# Reading a nanobody interface on a Campylobacterales baseplate assembly protein

The chemical problem at this site is that one binder has to satisfy several kinds of surface. The target, a baseplate assembly protein from Campylobacterales (possibly just one domain of it), offers a strand whose backbone can accept and donate hydrogen bonds, a helix carrying both polar and aromatic groups, and loops that mix greasy side chains with lysines. Covering hydrocarbon is usually favorable, but any polar group buried along the way needs a partner to replace the water it loses.

Target sequence: MMKSIYLNSSSNTKFFSASEQESFNRILSTNLGSRVVRPYFGSELYTLIDGNMDDEWRLKFKKFTLEAFYDENHIPWDKRLNPSGVNITKLNATKNEVYTSIDFDKYSVETLMGGF

Starting nanobody (VHH, 126 residues): EVQLLESGGGLVQAGDSLRLSCAASGRTSGLVAYGWFRQAPGKEREFVAAISLASGSTYYADSVKGRFTISRDNAKNTVYLQMNSLKPEDTAIYYCAAAGYIVSGSIGYPEGYQYWGQGTQVTVSS

Predicted structure:
Amino acid sequence: MMKSIYLNSSSNTKFFSASEQESFNRILSTNLGSRVVRPYFGSELYTLIDGNMDDEWRLKFKKFTLEAFYDENHIPWDKRLNPSGVNITKLNATKNEVYTSIDFDKYSVETLMGGF
Amino acid sequence: EVQLLESGGGLVQAGDSLRLSCAASGRTSGLVAYGWFRQAPGKEREFVAAISLASGSTYYADSVKGRFTISRDNAKNTVYLQMNSLKPEDTAIYYCAAAGYIVSGSIGYPEGYQYWGQGTQVTVSS
């Protein structure tokens, strides 16, 4: 059942700066192998291409997506972008769409990841 | 890159209905939300309605409660705003917006959206 939600004008929300937005998009859209980053952290999302989206696949997706934000020493590539978790909010294997929530300390970011 | 083109605006009488359309093109497979915003002369752009593509939830400004309905046709990459019981206060340029990501809490704010249309004028005469 779809919900209709009426919004009042009050908000405690985070907005990305232009440079934060560019960095976020780059980290998630980059083929880590093509960027010459640490291969076993950044290139592993590609291993999920054409896979069955079962429980094991979903666990790997969350792990590899989170790891994309960090280097081999677990230091964020961008200190402003240091997520603590990744969740799948909607998965449509027929359309190769994964609606993803990336959790930070005080906020989350919903994004769509595809190409699997 | 995503391009948005609004249509369906016009001049109508108070009490009339009007349906706005927003056709999205380009790399639309990465979108997670659509929104409608409006701007009356001399005012800031204000939130009207939004839809999350992940949850299907719809969001509305209090000022349009019960009168406007946002919907989408996923196959055509088109979002609609059905506007019923129009009032002169609804007169504005209506903008379609789309987001490739949404930071929590930002769905009702212009700053939460990365792509914008050029707008379509809606004029409601008394």

Numbering runs sequentially along each chain, with no antibody scheme applied. All structures and outcomes here are computer predictions of binding, based on how a model rates the interface, and none is measured.

In the starting model, the binder's CDR3 lies along a target strand, with I102 and S104 making backbone hydrogen bonds to target E110 and S108. Binder S106, Y109 and E111 gather around target F15, while residues from CDR1 and CDR2 rest on target Y99. Each trial makes one swap in the best design so far, which I call the parent.

## Trial 1: I51W

Binder I51, in CDR2, has no consistent contact with the target. Replacing it with tryptophan gives a predicted loss, and the parent stays.

The model cannot place the variant with confidence, so there are no new contacts to inspect. This position usually faces into a nanobody's own body, and a bulky indole may disturb the support under CDR2.

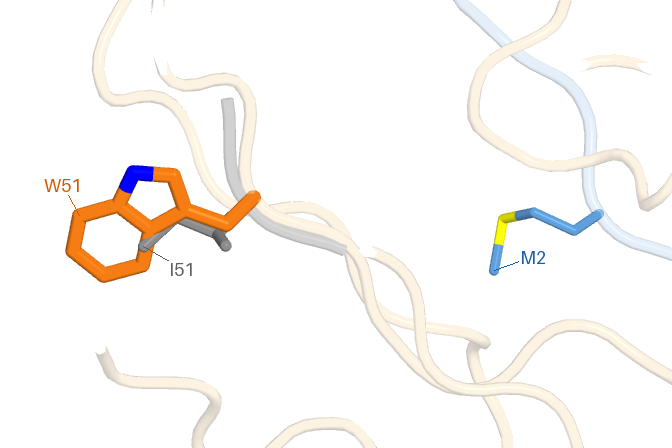
I51W beside target M2, with the old side chain gray, the new one orange and target residues blue. Here and below, any dashes link polar atoms that lie close in one sampled model; some don't hold up in repeat predictions, and the text doesn't count them.

## Trial 2: Y101D

In CDR3, Y101 lies against target F16, Q21 and V109 and also hydrogen bonds to Q21. With aspartate here, the predicted loss is large and the swap is dropped.

No reliable binding pose emerges. A likely cause is the charge: a carboxylate is expensive to strip of water, and none of the residues the tyrosine touches offers a positive charge in return.

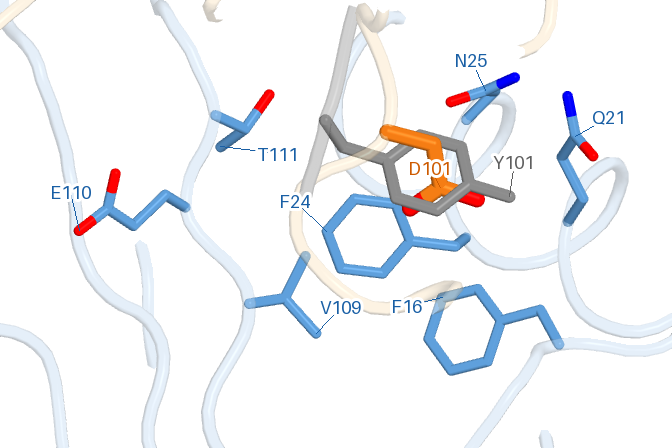
Y101D with target F16, Q21, F24, N25 and V109 around it.

## Trial 3: G105H

G105 of CDR3 only grazes target T13, and this trial gives it a histidine side chain. The result is a plain predicted loss, leaving the parent unchanged.

The variant's position on the target is uncertain. Glycine fits tight spaces and allows backbone angles that other residues resist, and either property could matter right after the strand-pairing S104.

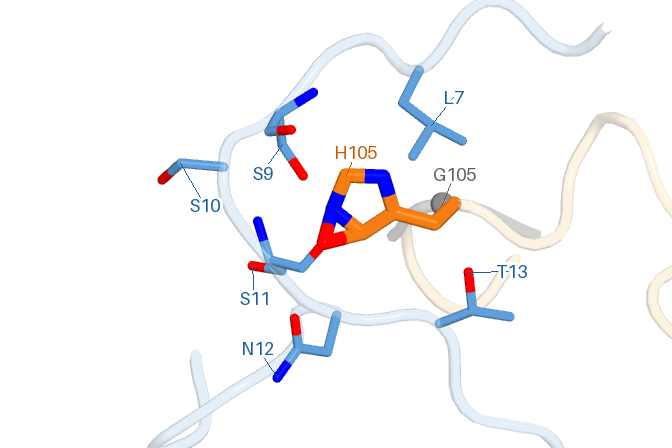
G105H near target L7 and the stretch from S9 to T13.

## Trial 4: I102L

Binder I102 pairs its backbone with that of target E110. Changing it to its isomer leucine brings a predicted gain, so I102L enters the parent.

L102 keeps the same backbone bond, and nearby binder S104 now also nestles against target S108. Moving the side-chain branch one carbon farther from the backbone may let this stretch of CDR3 settle more closely on the strand. That is an inference, since the leucine itself shows no new contact.

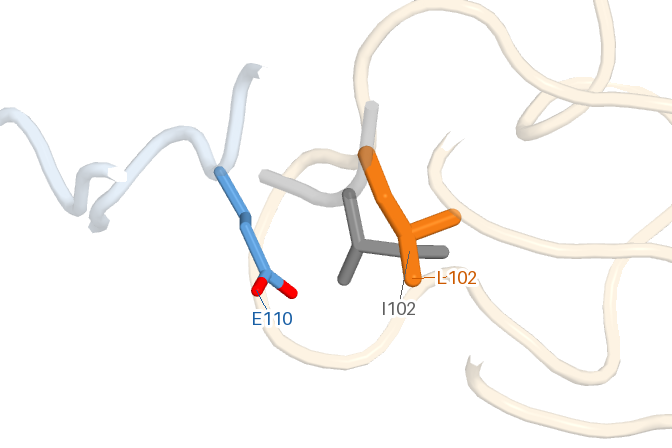
I102L next to target E110.

## Trial 5: V103A

Next along CDR3, V103 sits against target K14 and Y107. Trimming it to alanine produces a large predicted loss, and valine stays.

The model no longer settles on a convincing complex. Valine's methyl groups probably fill the space between the lysine's hydrocarbon stem and the tyrosine ring. Valine also favors an extended backbone, which should help between the strand-pairing residues 102 and 104.

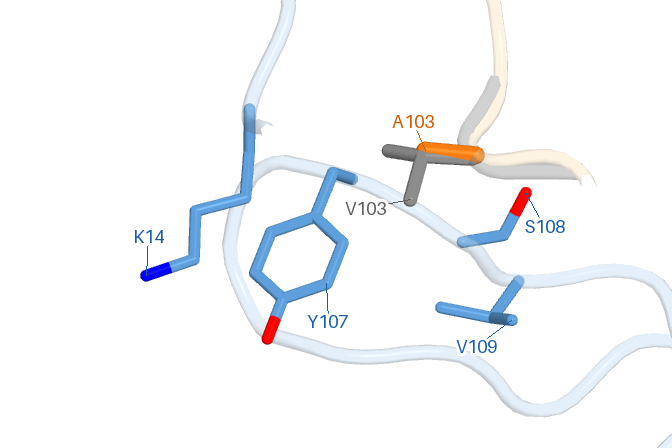
V103A with target K14, Y107, S108 and V109.

## Trial 6: Y109R

Binder Y109 is one of the CDR3 residues resting on target F15. Arginine in its place leads to a large predicted loss, so the parent keeps tyrosine.

There is no trustworthy pose to examine. Arginine can stack on an aromatic ring, but it is flexible and charged, and it seems a poor substitute here for a rigid ring that covers the phenylalanine.

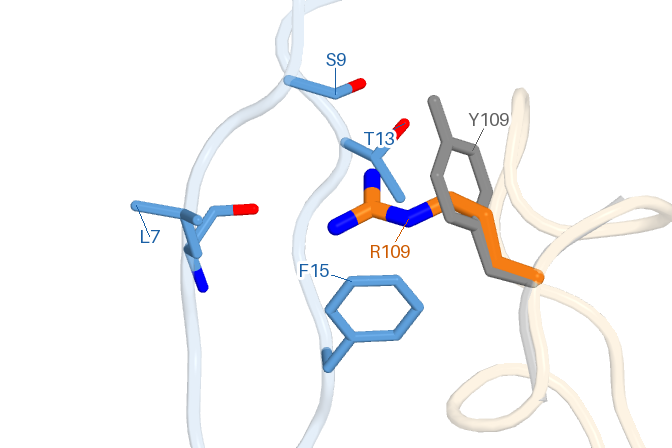
Y109R with target L7, S9, T13 and F15.

## Trial 7: V103Q

This trial puts glutamine at binder position 103, where valine contacts target K14 and Y107. The predicted loss is large, and the swap is discarded.

As with alanine, the model cannot dock the variant confidently. Glutamine has plenty of atoms, but it is unbranched near the backbone and ends in a polar amide. Together, the two results suggest that this spot wants a compact, branched, nonpolar side chain.

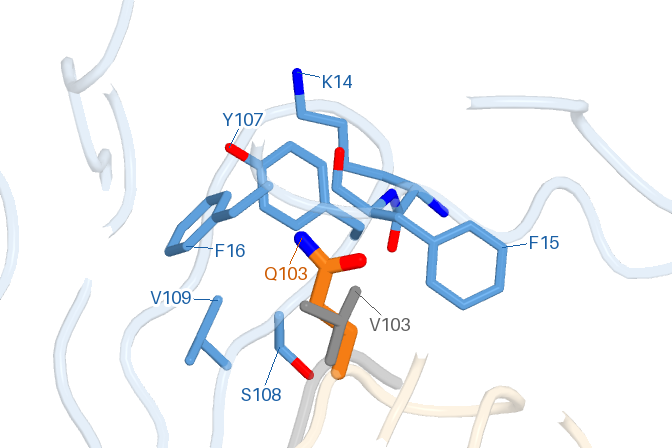
V103Q among target K14, F15, F16, Y107 and V109.

## Trial 8: S29F

Over in CDR1, S29 makes only glancing contact with target E97 and L112. Phenylalanine here earns a predicted gain and joins L102 in the parent.

The new ring lies across target L112, M113 and G114, where the strand runs out into a loop. It probably helps by covering a largely nonpolar surface that serine is too small and polar to use.

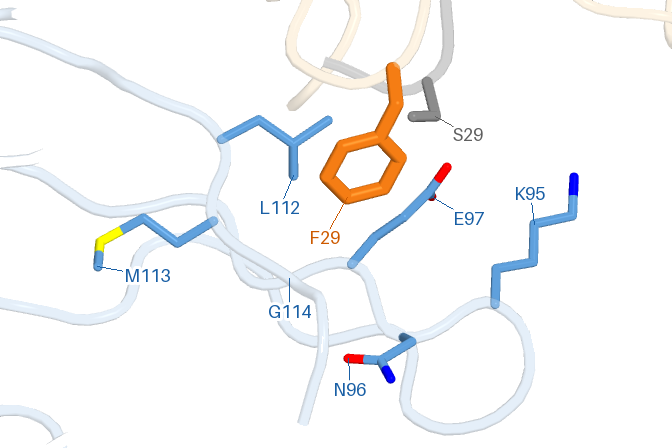
S29F with target E97, L112, M113 and G114.

## Trial 9: G30K

The adjacent CDR1 residue, G30, just brushes target L112. Swapping in lysine causes a large predicted loss, and glycine is retained.

The variant has no dependable pose. Lysine may bring bulk and charge too close to the leucine, or CDR1 may need glycine's flexibility to present F29 and V32. This trial cannot separate those explanations.

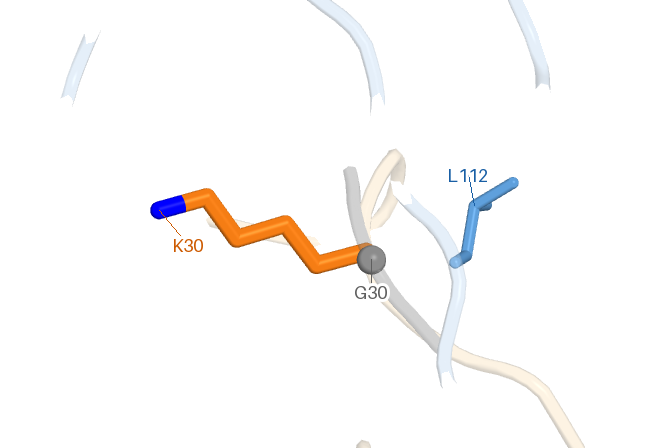
G30K beside target L112.

## Trial 10: Y101N

Here asparagine replaces binder Y101, the residue that contacts target F16, Q21 and V109 and hydrogen bonds to Q21. A large predicted gain follows, and N101 is carried forward with F29 and L102.

N101 fits against target Q21 and F24 and hydrogen bonds to N25 and T111, linking the helix and the strand. Elsewhere, binder V103 now reaches target F16, and binder Q114 meets target Q21. The smaller residue plausibly lets CDR3 sit closer.

The comparison with Y101D is instructive. Aspartate has nearly the same shape, so small size alone is not enough. Asparagine is neutral and can donate hydrogen bonds as well as accept them, which likely explains the difference.

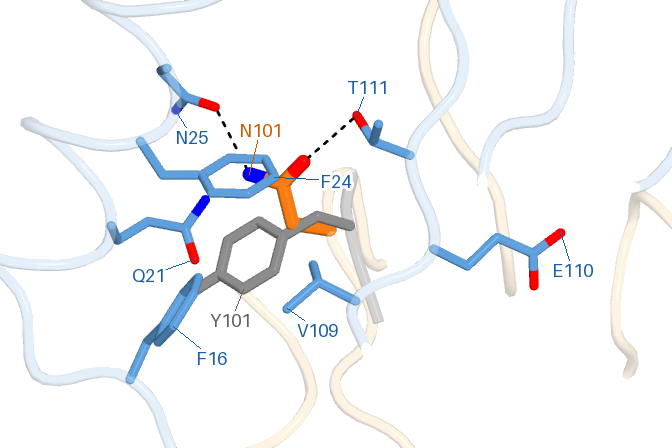
Y101N with target F16, Q21, F24, N25 and T111.

## Trial 11: L31I

L31 in CDR1 lightly touches target Y99 and L112. With isoleucine, predicted binding is essentially unchanged, so the parent keeps leucine.

I31 makes the same marginal contacts. Neither isomer engages the target much, which is probably why the position of the branch matters so little here.

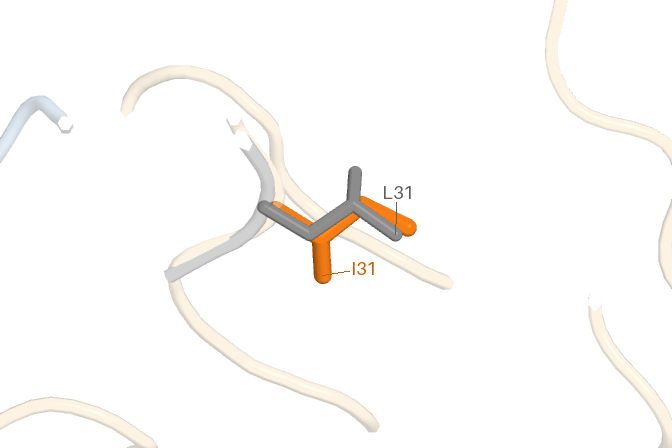
L31I, with no target residue close enough to be drawn.

## Trial 12: G112R

Binder G112, late in CDR3, sits at the fringe of target F15. Arginine there gives a large predicted loss and is not kept.

The model finds no convincing placement for this variant. A long, charged side chain could crowd the binder residues around F15, or losing glycine could reshape the loop that holds them.

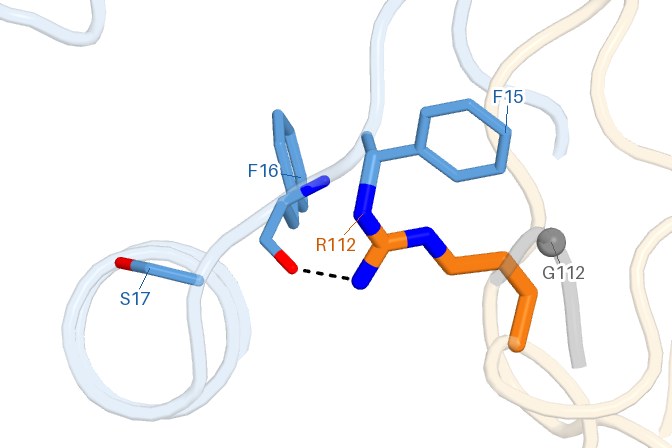
G112R near target F15, F16 and S17.

## Trial 13: V32G

In the parent, V32 of CDR1 is tucked against target Y99, E110, T111 and L112. Removing its side chain results in a large predicted loss, so valine remains.

G32 retains only a faint contact with E110, and the binder shifts on the target. Binder F29 comes off target L112, and the hydrogen bonds from binder A54 to target K90 and from binder T58 to target K3 disappear. Binder N101 picks up target V109, which evidently does not compensate. V32 appears to be a nonpolar anchor that also keeps more distant contacts in place.

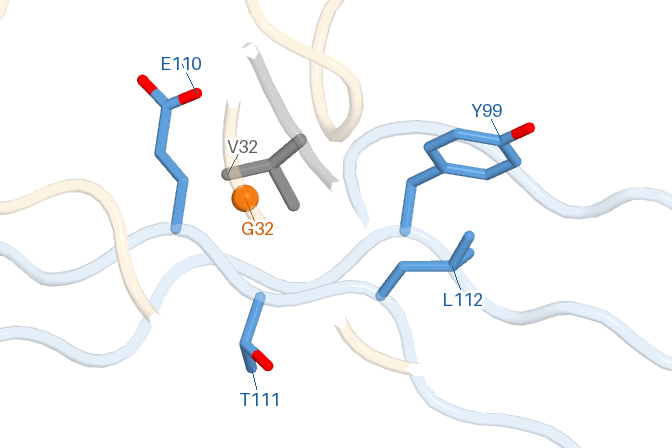
V32G with target Y99, E110, T111 and L112.

## Trial 14: T58D

T58 in CDR2 hydrogen bonds to the backbone of target K3. Aspartate yields neither a clear predicted gain nor a loss, and the parent stands.

D58 only skims target K3 and I5, forming no salt bridge with the lysine, and the bond from binder A54 to target K90 is also gone. These hydrogen bonds may be worth little because water can readily replace them.

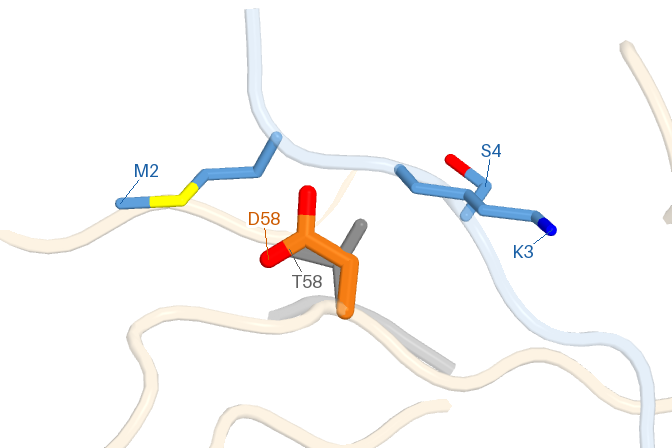
T58D beside target M2, K3 and S4.

## Trial 15: G56D

Binder G56, also in CDR2, makes no steady contact with the target. Putting aspartate here leaves the prediction about level, and the swap is not adopted.

D56 does form a salt bridge with target K90. The backbone hydrogen bond to K90 moves from binder A54 to L53, and A54 now contacts target E110. The ion pair probably only repays the cost of taking both charges partly out of water, so a new contact need not mean a better design.

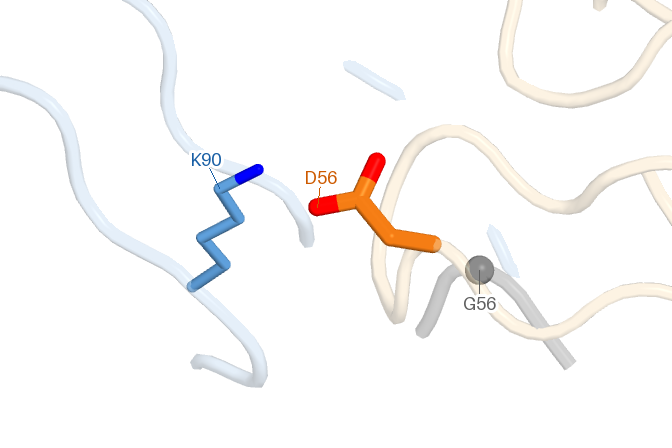
G56D with target K90.

## Trial 16: Y59H

Y59 of CDR2 rests on target I5 and L7. Histidine makes no appreciable difference to predicted binding, so tyrosine stays.

H59 has no steady target contact. Binder T58 also loses its bond to target K3, and binder Y60 loses both its contact with target S4 and its backbone pairing with I5. That so much can go without a penalty suggests that the target's N-terminal segment contributes little in this model.

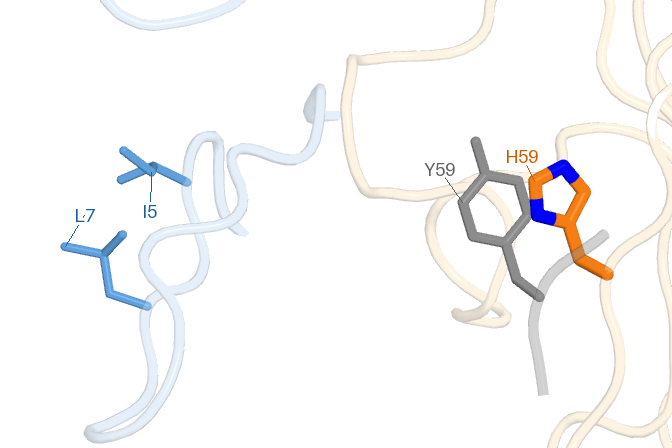
Y59H with target I5 and L7.

## The resulting design

The best design carries S29F, Y101N and I102L. It shows a large predicted gain over the start, and its interface is modelled with confidence.

Final sequence: EVQLLESGGGLVQAGDSLRLSCAASGRTFGLVAYGWFRQAPGKEREFVAAISLASGSTYYADSVKGRFTISRDNAKNTVYLQMNSLKPEDTAIYYCAAAGNLVSGSIGYPEGYQYWGQGTQVTVSS

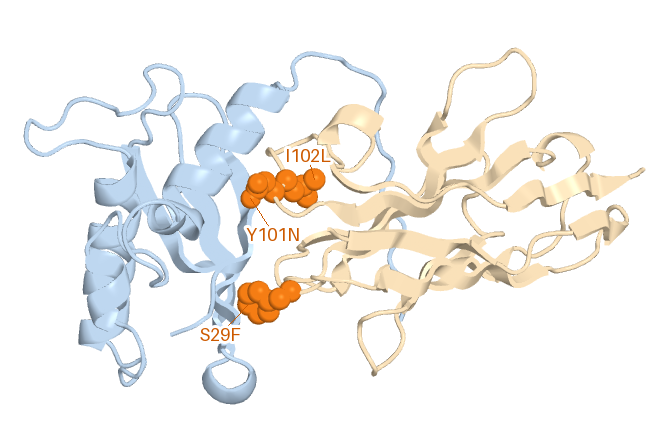
The final complex, with the target pale blue, the binder pale orange and the side chains that differ from the start as orange spheres.

## What this target wants from a binder

The predictions favor a CDR3 that pairs its backbone with target S108 and E110, with leucine preferred over isoleucine at binder position 102. Position 103 suits a branched, nonpolar valine against target K14, F16 and Y107. Position 101 does best with a small neutral amide that bonds to target N25 and T111, and position 109 with a tyrosine covering target F15. In CDR1, they favor V32 seated on target Y99 and the strand, plus an aromatic ring at 29 over target L112 to G114.

The models argue against a negative charge at binder 101, arginine at 109, alanine or glutamine at 103, glycine at 32 and tryptophan at 51. Binder glycines 30, 105 and 112 are best kept, since the bulky replacements tried all bring predicted losses. Positions 31, 56, 58 and 59 tolerate the swaps tested, but none of those offers a predicted gain, even the one that adds a salt bridge.